A tryptophan lay among the helices of the target site, with an arginine-rich stretch on one side and a small alanine on the other. The target was a bacteriohemerythrin from Burkholderiales, and the binder was a helical minibinder of 89 residues.

Target sequence: MSQAAPRTRHDDIFVGFKPIDDLHHEFQSIVDALNDPAEADYGEHLLALHEHMLRHTALEEQYMLQENYPHYGVHKREHDRFVERLADMRRRFDAGDTDGVRHYAHELMGWFAAHAQNQDAPLAAYLKGEAGTR

Starting binder: GDFFEIFEELLEEFAHDPEMLRILIEELEAFIEDADELIDEVEEEMEKAEDGDSEEERELDARAGMLMKRYSQLGGMHVKAYEELIALQ

The predicted pose of the binder on its target:
């Protein structure tokens, strides 16, 4: 059953700084694959998500350190929590807990949108105002 | 919710009062620390429940998701309050 999308997930995760927006679009693409009912290689996509987030958080943290971003601590702590959660999801999936992992995967975009709006959007604004980064 | 709306009202009321902003920031840090501890407790319960009780695991995952979102909302409030304090310096 097809249905119209009243809004796109891009609006919820768009922060207006291309290097970060590219990472956000990649995140959403992987989560879409995880939540596709026809998905065959769930464990491989879960690994891809975990590896993506390691790169994603490292890049944002690099920007924060390079530009002396004042909110580094609270932002990094959210990153660390999420990366630990992904490691848990992989461990549980490998151990055979597929139902719980799949249910939590459906909630990932909700958390990610909150993180993007509350942490990444202020970071993006800071990066654009502080250095005119490209 | 109602807590976020109350925070926005407090932030507007205290926008030009650095002492009240510092107090608000300290309260937010305490709330963040409390949320952090709750997440640790849920993760500990998840490890104990990894014996295949799918209903318990679903409930714990839902709680973890809600707490993670609350943690991010508190972090956002902290950023806003701290930005106001910086602007007064």
């Amino acid at each position: 059953m097809s249905q119209a999308a009243p809004r796109t997930r891009h609006d919820d995760i768009f922060v207006g700084f291309k290097p970060i927006d590219d990472l956000h679009h990649e995140f959403q693409s992987i989560v879409d694959a995880l939540n596709d009912p026809a998905e065959a290689d769930y464990g491989e996509h879960l690994l891809a998500l975990h590896e993506h987030m390691l790169r994603h958080t490292a890049l944002e943290e690099q920007y924060m350190l390079q530009e002396n971003y004042p909110h580094y601590g609270v932002h990094k702590r959210e990153h660390d929590r999420f990366v630990e959660r992904l490691a848990d999801m992989r461990r549980r999936f490998d151990a055979g807990d597929t139902d719980g992992v799949r249910h939590y995967a459906h909630e990932l975009m909700g958390w990610f949108a909150a993180h993007a709006q509350n942490q990444d959007a202020p970071l993006a604004a800071y990066l654009k105002g502080e250095a005119g980064t490209r | 919710g109602d807590f976020f709306e109350i925070f926005e009202e407090l932030l507007e009321e205290f926008a030009h009062d650095p002492e009240m902003l510092r107090i608000l920031i300290e309260e937010l840090e305490a709330f963040i620390e409390d949320a952090d501890e709750l997440i640790d407790e849920v993760e500990e319960e998840m490890e104990k429940a990894e014996d295949g009780d799918s209903e318990e695991e679903r409930e714990l995952d839902a709680r973890a998701g809600m707490l993670m979102k609350r943690y991010s909302q508190l972090g956002g409030m902290h950023v806003k309050a701290y930005e106001e304090l910086i602007a007064l310096q």

The binder's second helix set Asp36, Asp40 and Glu43 against target Arg81. Its third helix ran from target Tyr104, past the tryptophan, Trp111, to target Pro70 and His71. A script chose the replacements, always in the binder and always on the best design so far. All structures and all gains or losses in binding were computed, and none was checked by experiment.

## Design 1: positions 64 and 71

p.Ala64Ile/p.Tyr71Phe gave a better predicted binder than the start. Ala64 had only grazed target Arg85, whereas isoleucine rested against it. Phe71 lay on target Arg77 and Glu78, as tyrosine had. Both probably suited the hydrocarbon stems of these charged side chains, though their effects could not be separated. Both replacements were carried forward.

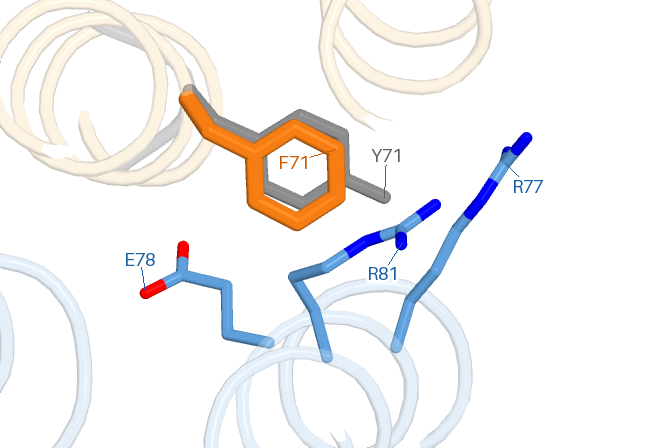
p.Tyr71Phe beside target Arg77, Glu78 and Arg81, with the old side chain gray, the new one orange and the target's residues blue. Throughout, dashed lines are the polar contacts of just the one model drawn; some don't hold up in repeat predictions, and the text doesn't count them.

## Design 2: positions 43 and 75

With p.Glu43Gly/p.Gly75Arg, the design was a far poorer predicted binder and could not be placed reliably on the target. Binder Glu43 had formed a salt bridge with target Arg81, and the backbone of Gly75 had hydrogen-bonded to target Gln119. Glycine removed a charge and may have loosened the second helix, while arginine may have been too large for so close an approach.

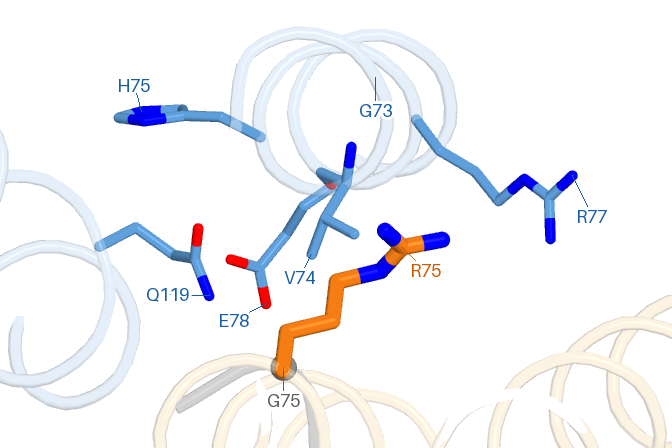
p.Gly75Arg among target Val74, Arg77, Glu78 and Gln119.

## Design 3: positions 82 and 83

p.Tyr82Phe/p.Glu83Val made a much poorer predicted binder, with no dependable bound arrangement. Binder Tyr82 had covered target Pro70 and His71, and Glu83 had hydrogen-bonded to that histidine. Valine could not make this bond and phenylalanine lacked the hydroxyl, so the loop may have needed a polar partner.

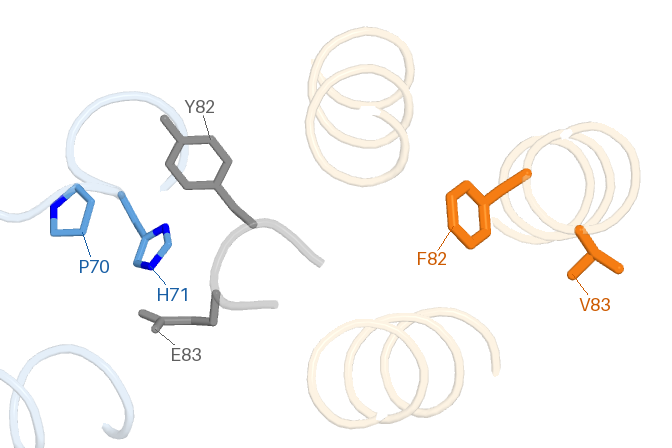
p.Tyr82Phe/p.Glu83Val laid onto the earlier design's pose, near target Pro70 and His71.

## Design 4: positions 57 and 58

p.Glu57Ile/p.Arg58Ile left predicted binding about the same. Ile57 removed a negative charge near target Asp97 but hardly reached the surface, and Ile58 leaned on target His103 as arginine had. Relieving repulsion at this edge brought no evident gain, and Design 1 remained the best design so far.

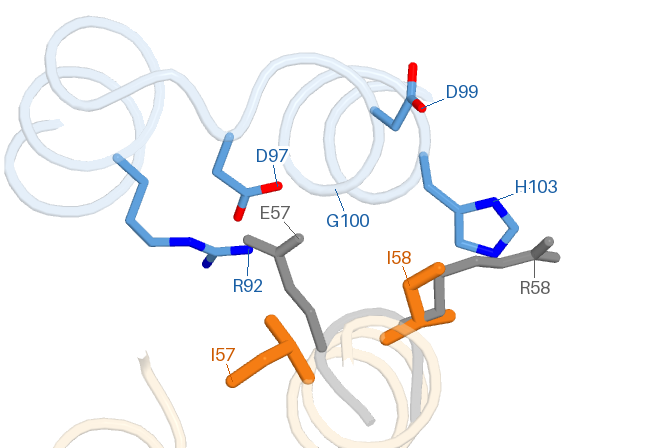
p.Glu57Ile/p.Arg58Ile near target Arg92, Asp97 and His103.

## Design 5: positions 54 and 69

A poorer predicted binder came from p.Ser54Ile/p.Lys69Ala. Binder Lys69 had lain against target Gly110 and Trp111, and alanine fell short of both. Ser54 had skimmed target Asp99, while Ile54 found no lasting partner. Reduced cover over the tryptophan was a plausible cost.

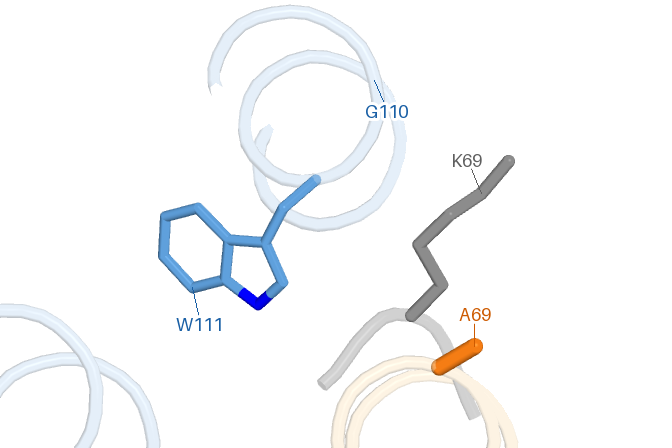
p.Lys69Ala beside target Gly110 and Trp111.

## Design 6: positions 57 and 68

The p.Glu57Ala/p.Met68Thr design was a far poorer predicted binder. Binder Met68 had stretched among target Arg81, Phe82, Arg85 and Trp111, but the short threonine reached only the tryptophan. Ala57 had no stable contact. Since Glu57 had been replaced without evident harm in Design 4, lost packing at position 68 seemed the likelier cause.

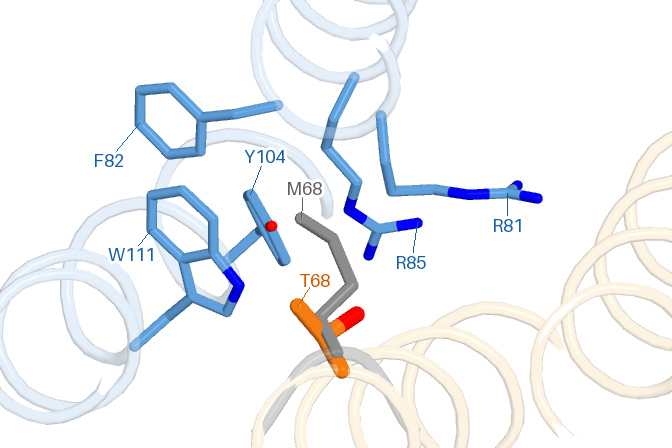
p.Met68Thr among target Arg81, Phe82, Arg85 and Trp111.

## Design 7: positions 64 and 79

p.Ile64Thr/p.Val79Leu produced a poorer predicted binder. Thr64 still met target Arg85, and Leu79 sat on target His71 and Pro122 as valine had, so the contacts did not explain the decline. Threonine's smaller nonpolar surface or leucine's different shape may have mattered.

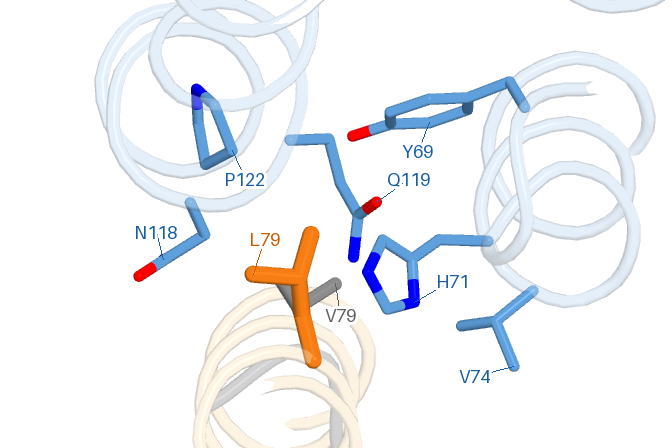
p.Val79Leu near target His71, Val74 and Pro122.

## Design 8: positions 69 and 79

After p.Lys69Gln/p.Val79Lys, the design was a much poorer predicted binder. Gln69 only brushed target Gly110, Trp111 and Ala114. Lys79 kept valine's partners, reached target Tyr69 and hydrogen-bonded to target Gln119, but the backbone bond from binder Gly75 to Gln119 disappeared. The long, charged side chain may have disturbed the seating of the helix.

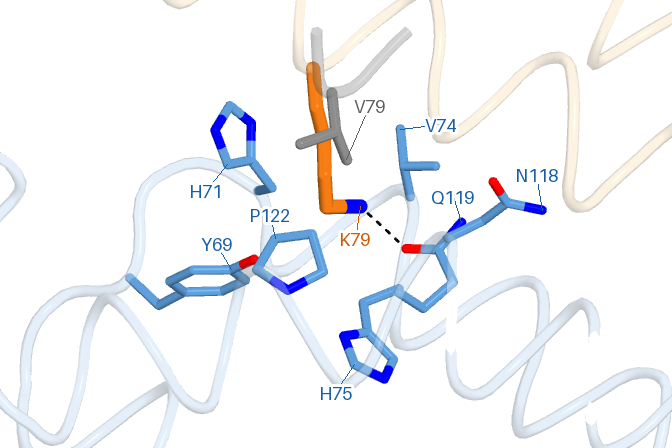
p.Val79Lys among target Tyr69, His71, Gln119 and Pro122.

## Design 9: positions 46 and 68

p.Met46Tyr/p.Met68Asp yielded a poorer predicted binder. Tyr46 kept methionine's contact with target Arg92 and added hydrogen bonds to it and to target Asp97. Asp68 made a salt bridge with target Arg85 and a hydrogen bond to target Tyr104, but left Phe82 and Trp111 behind, and binder Asp61 lost its own bridge to Arg85. The new polar bonds apparently did not repay these losses.

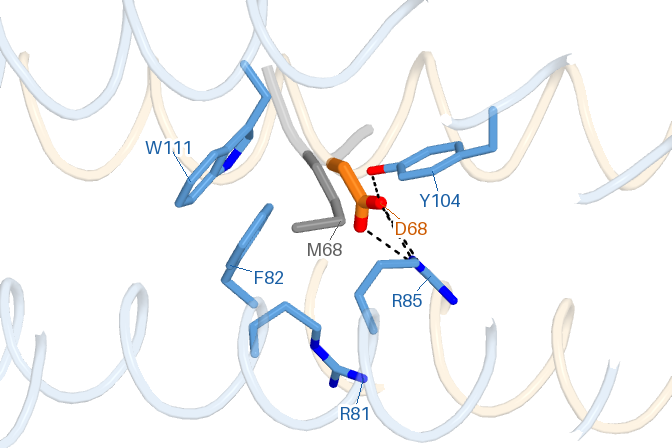
p.Met68Asp among target Phe82, Arg85, Tyr104 and Trp111.

## Design 10: positions 61 and 75

p.Asp61Leu/p.Gly75Val was a far poorer predicted binder, and its position on the target was uncertain. Binder Asp61 had paired with target Arg85 and Arg92 while resting on Tyr104, and leucine could not supply that charge. Valine added bulk where binder Gly75 had come close to target Gln119. Either replacement could have been responsible.

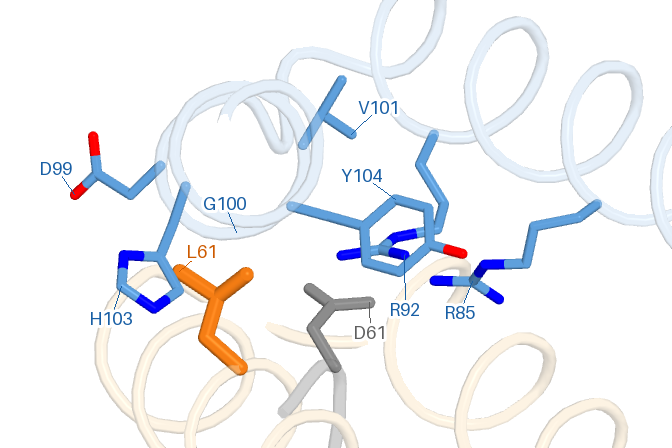
p.Asp61Leu laid onto the earlier design's pose, near target Arg85, Arg92 and Tyr104.

## Design 11: positions 57 and 72

Combining p.Glu57Gln/p.Ser72Lys gave a much poorer predicted binder. Binder Ser72 had hydrogen-bonded to target Glu78, Asn118 and the backbone of Ala114 and His115. Lysine kept only a contact with Ala114, and binder Met68 slipped off target Phe82 and Arg85. Gln57 scarcely met target Asp97, so a charge poorly accommodated at position 72 was the more probable explanation.

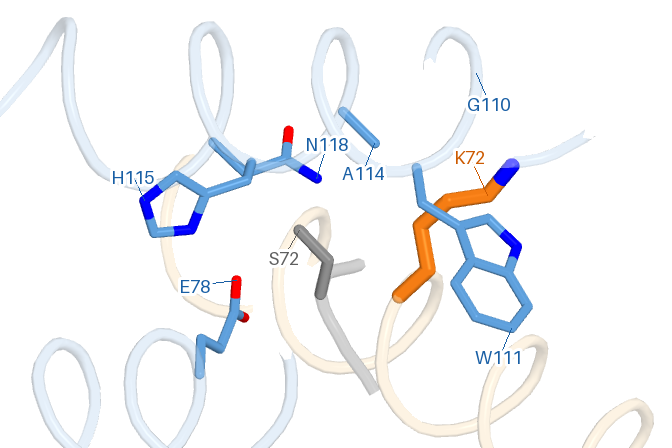
p.Ser72Lys near target Glu78, Trp111, Ala114 and His115.

## Design 12: positions 68 and 79

The result of p.Met68Glu/p.Val79Ile was a far poorer predicted binder. Like aspartate before it, Glu68 bonded to target Arg85 and Tyr104 in place of methionine's nonpolar contacts. Ile79 stayed on target His71 and Pro122, but binder Gly75 lost its bond to target Gln119. A charge beside the aromatic rings probably hurt, and extra bulk at position 79 may have added to the cost.

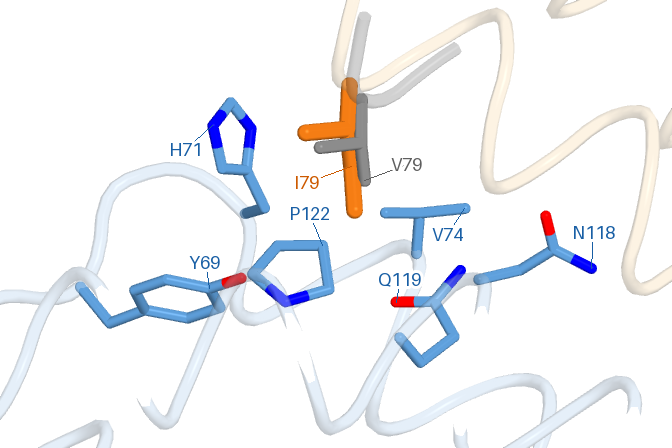
p.Val79Ile near target His71, Gln119 and Pro122.

## Design 13: positions 47 and 72

p.Glu47Gln/p.Ser72His was neither a better nor a poorer predicted binder. Gln47, like the glutamate, stayed at the fringe near target Arg91. His72 kept the hydrogen bonds to target Glu78 and Asn118 and gained contact with Trp111, but lost serine's bonds to the target backbone. These changes may have cancelled, and Design 1 remained the best design so far.

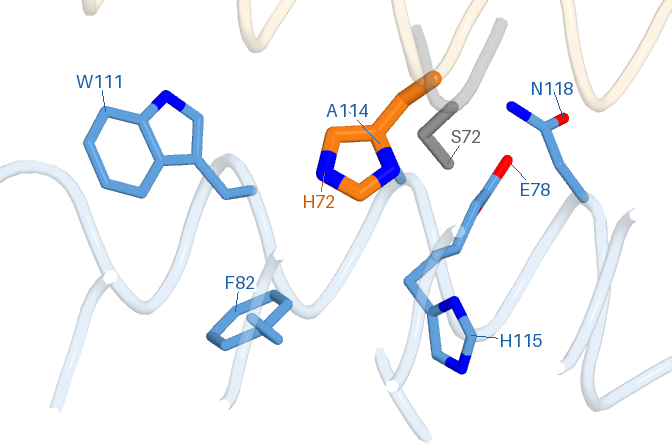
p.Ser72His among target Glu78, Trp111, Ala114 and Asn118.

## Design 14: positions 69 and 73

With p.Lys69Tyr/p.Gln73Tyr came a poorer predicted binder. Tyr69 settled on target Ala114, giving up lysine's contacts with Gly110 and Trp111. Tyr73 only skimmed target Asn118, as glutamine had. The large rings seemed to add little while leaving the tryptophan less covered.

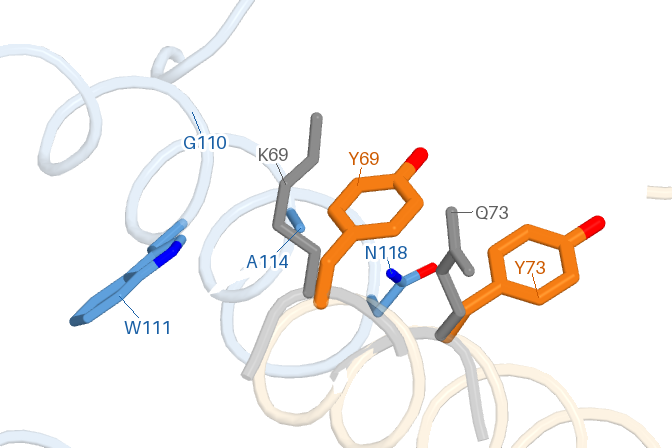
p.Lys69Tyr/p.Gln73Tyr near target Gly110, Trp111, Ala114 and Asn118.

## Design 15: positions 51 and 72

p.Asp51Leu/p.Ser72Leu made a better predicted binder. Leu72 gave up serine's hydrogen bonds and nestled against target Glu78, Trp111 and Ala114. Elsewhere, binder Phe71 reached target Arg81, and Asp61 gained a hydrogen bond to target Tyr104 while losing its bridge to Arg85.

Position 51, in a binder loop, had no lasting target contact before or after. Nonpolar filling beside the tryptophan was therefore the likelier source of the gain, although it was not tested alone. Both replacements were carried forward into the new best design so far.

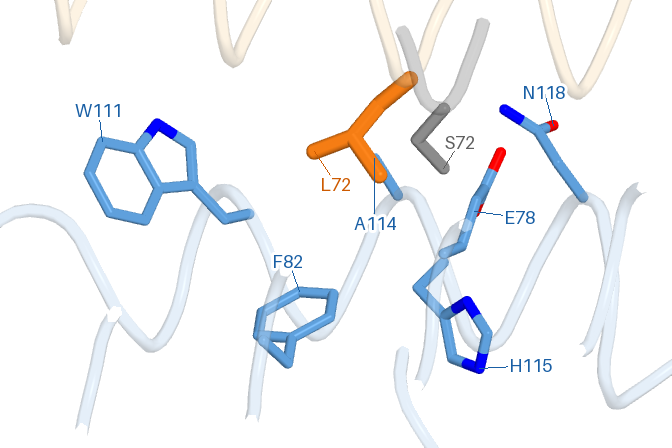
p.Ser72Leu among target Glu78, Trp111 and Ala114.

## Design 16: positions 68 and 82

Against Design 15, p.Met68Glu/p.Tyr82Trp was a far poorer predicted binder. Glu68 exchanged contacts with target Arg81 and Trp111 for a salt bridge to Arg85, and binder Ile64 came away from that arginine. Trp82 kept target His71 but lost Pro70. The outcome fitted the earlier signs that position 68 needed nonpolar reach, though Trp82 may have shared the blame.

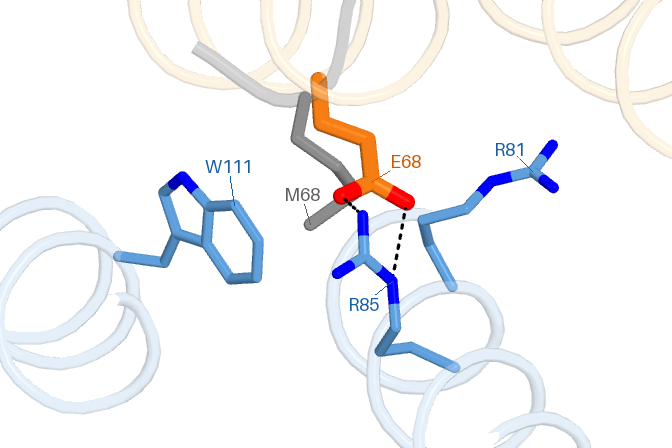
p.Met68Glu beside target Arg81, Arg85 and Trp111.

## Design 17: positions 40 and 69

p.Asp40Asn/p.Lys69Ile gave a comparable predicted binder and was not kept. Asn40 turned a salt bridge with target Arg81 into a hydrogen bond and removed a like charge near target Glu84, possibly an even trade. Binder Lys69 had no persistent contact in Design 15, so there was little to lose, and isoleucine merely grazed target Trp111.

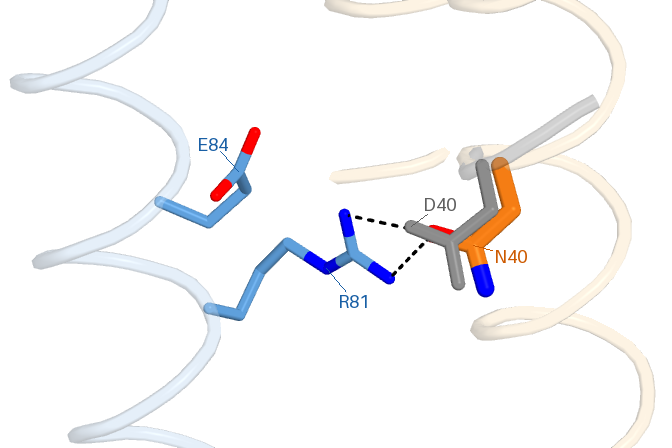
p.Asp40Asn beside target Arg81 and Glu84.

## The final design

Design 15 was the best overall. It carried p.Asp51Leu/p.Ala64Ile/p.Tyr71Phe/p.Ser72Leu and was a far better predicted binder than the start, with a confidently modelled interface.

Final binder: GDFFEIFEELLEEFAHDPEMLRILIEELEAFIEDADELIDEVEEEMEKAELGDSEEERELDARIGMLMKRFLQLGGMHVKAYEELIALQ

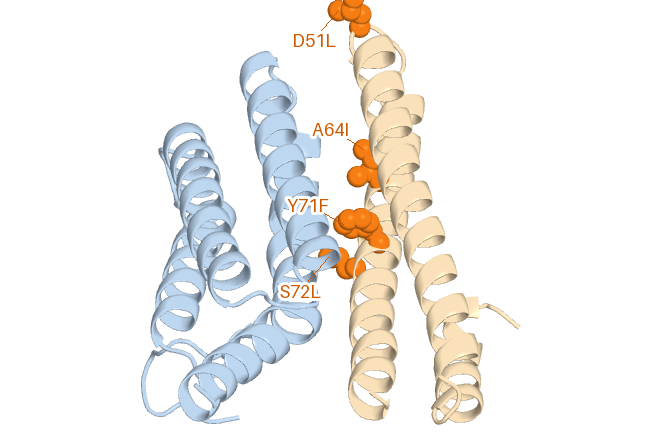
The whole final complex, with the target pale blue, the binder pale orange and the side chains that differ from the start as orange spheres.

## What the target wanted

Because the replacements came in pairs, each single-position preference was an inference. The predictions favored a nonpolar face on the binder's third helix: Ile64 on target Arg85 and Tyr104, Met68 on Arg81 and Trp111, Phe71 on the stems of Arg77, Glu78 and Arg81, and Leu72 between Glu78, Trp111 and Ala114. Designs with a short polar or acidic residue at position 68, or lysine at 72, were poorer predicted binders, even when they gained a salt bridge.

Around that face, the predictions favored keeping binder Asp36 and Glu43 against target Arg81, and Asp61 against target Arg92 and Tyr104. Toward the target's loop, they favored glycine at binder position 75 and nothing larger than valine at 79, with Tyr82 and Glu83 retained against target His71.

Binder positions 40, 47, 57 and 58 appeared more tolerant, as did 69 once Leu72 lay against the tryptophan. The changes to avoid were those that crowded the helix near target Gln119 and Pro122, stripped acids from the target's arginines without a polar substitute, or traded close nonpolar packing for a charge.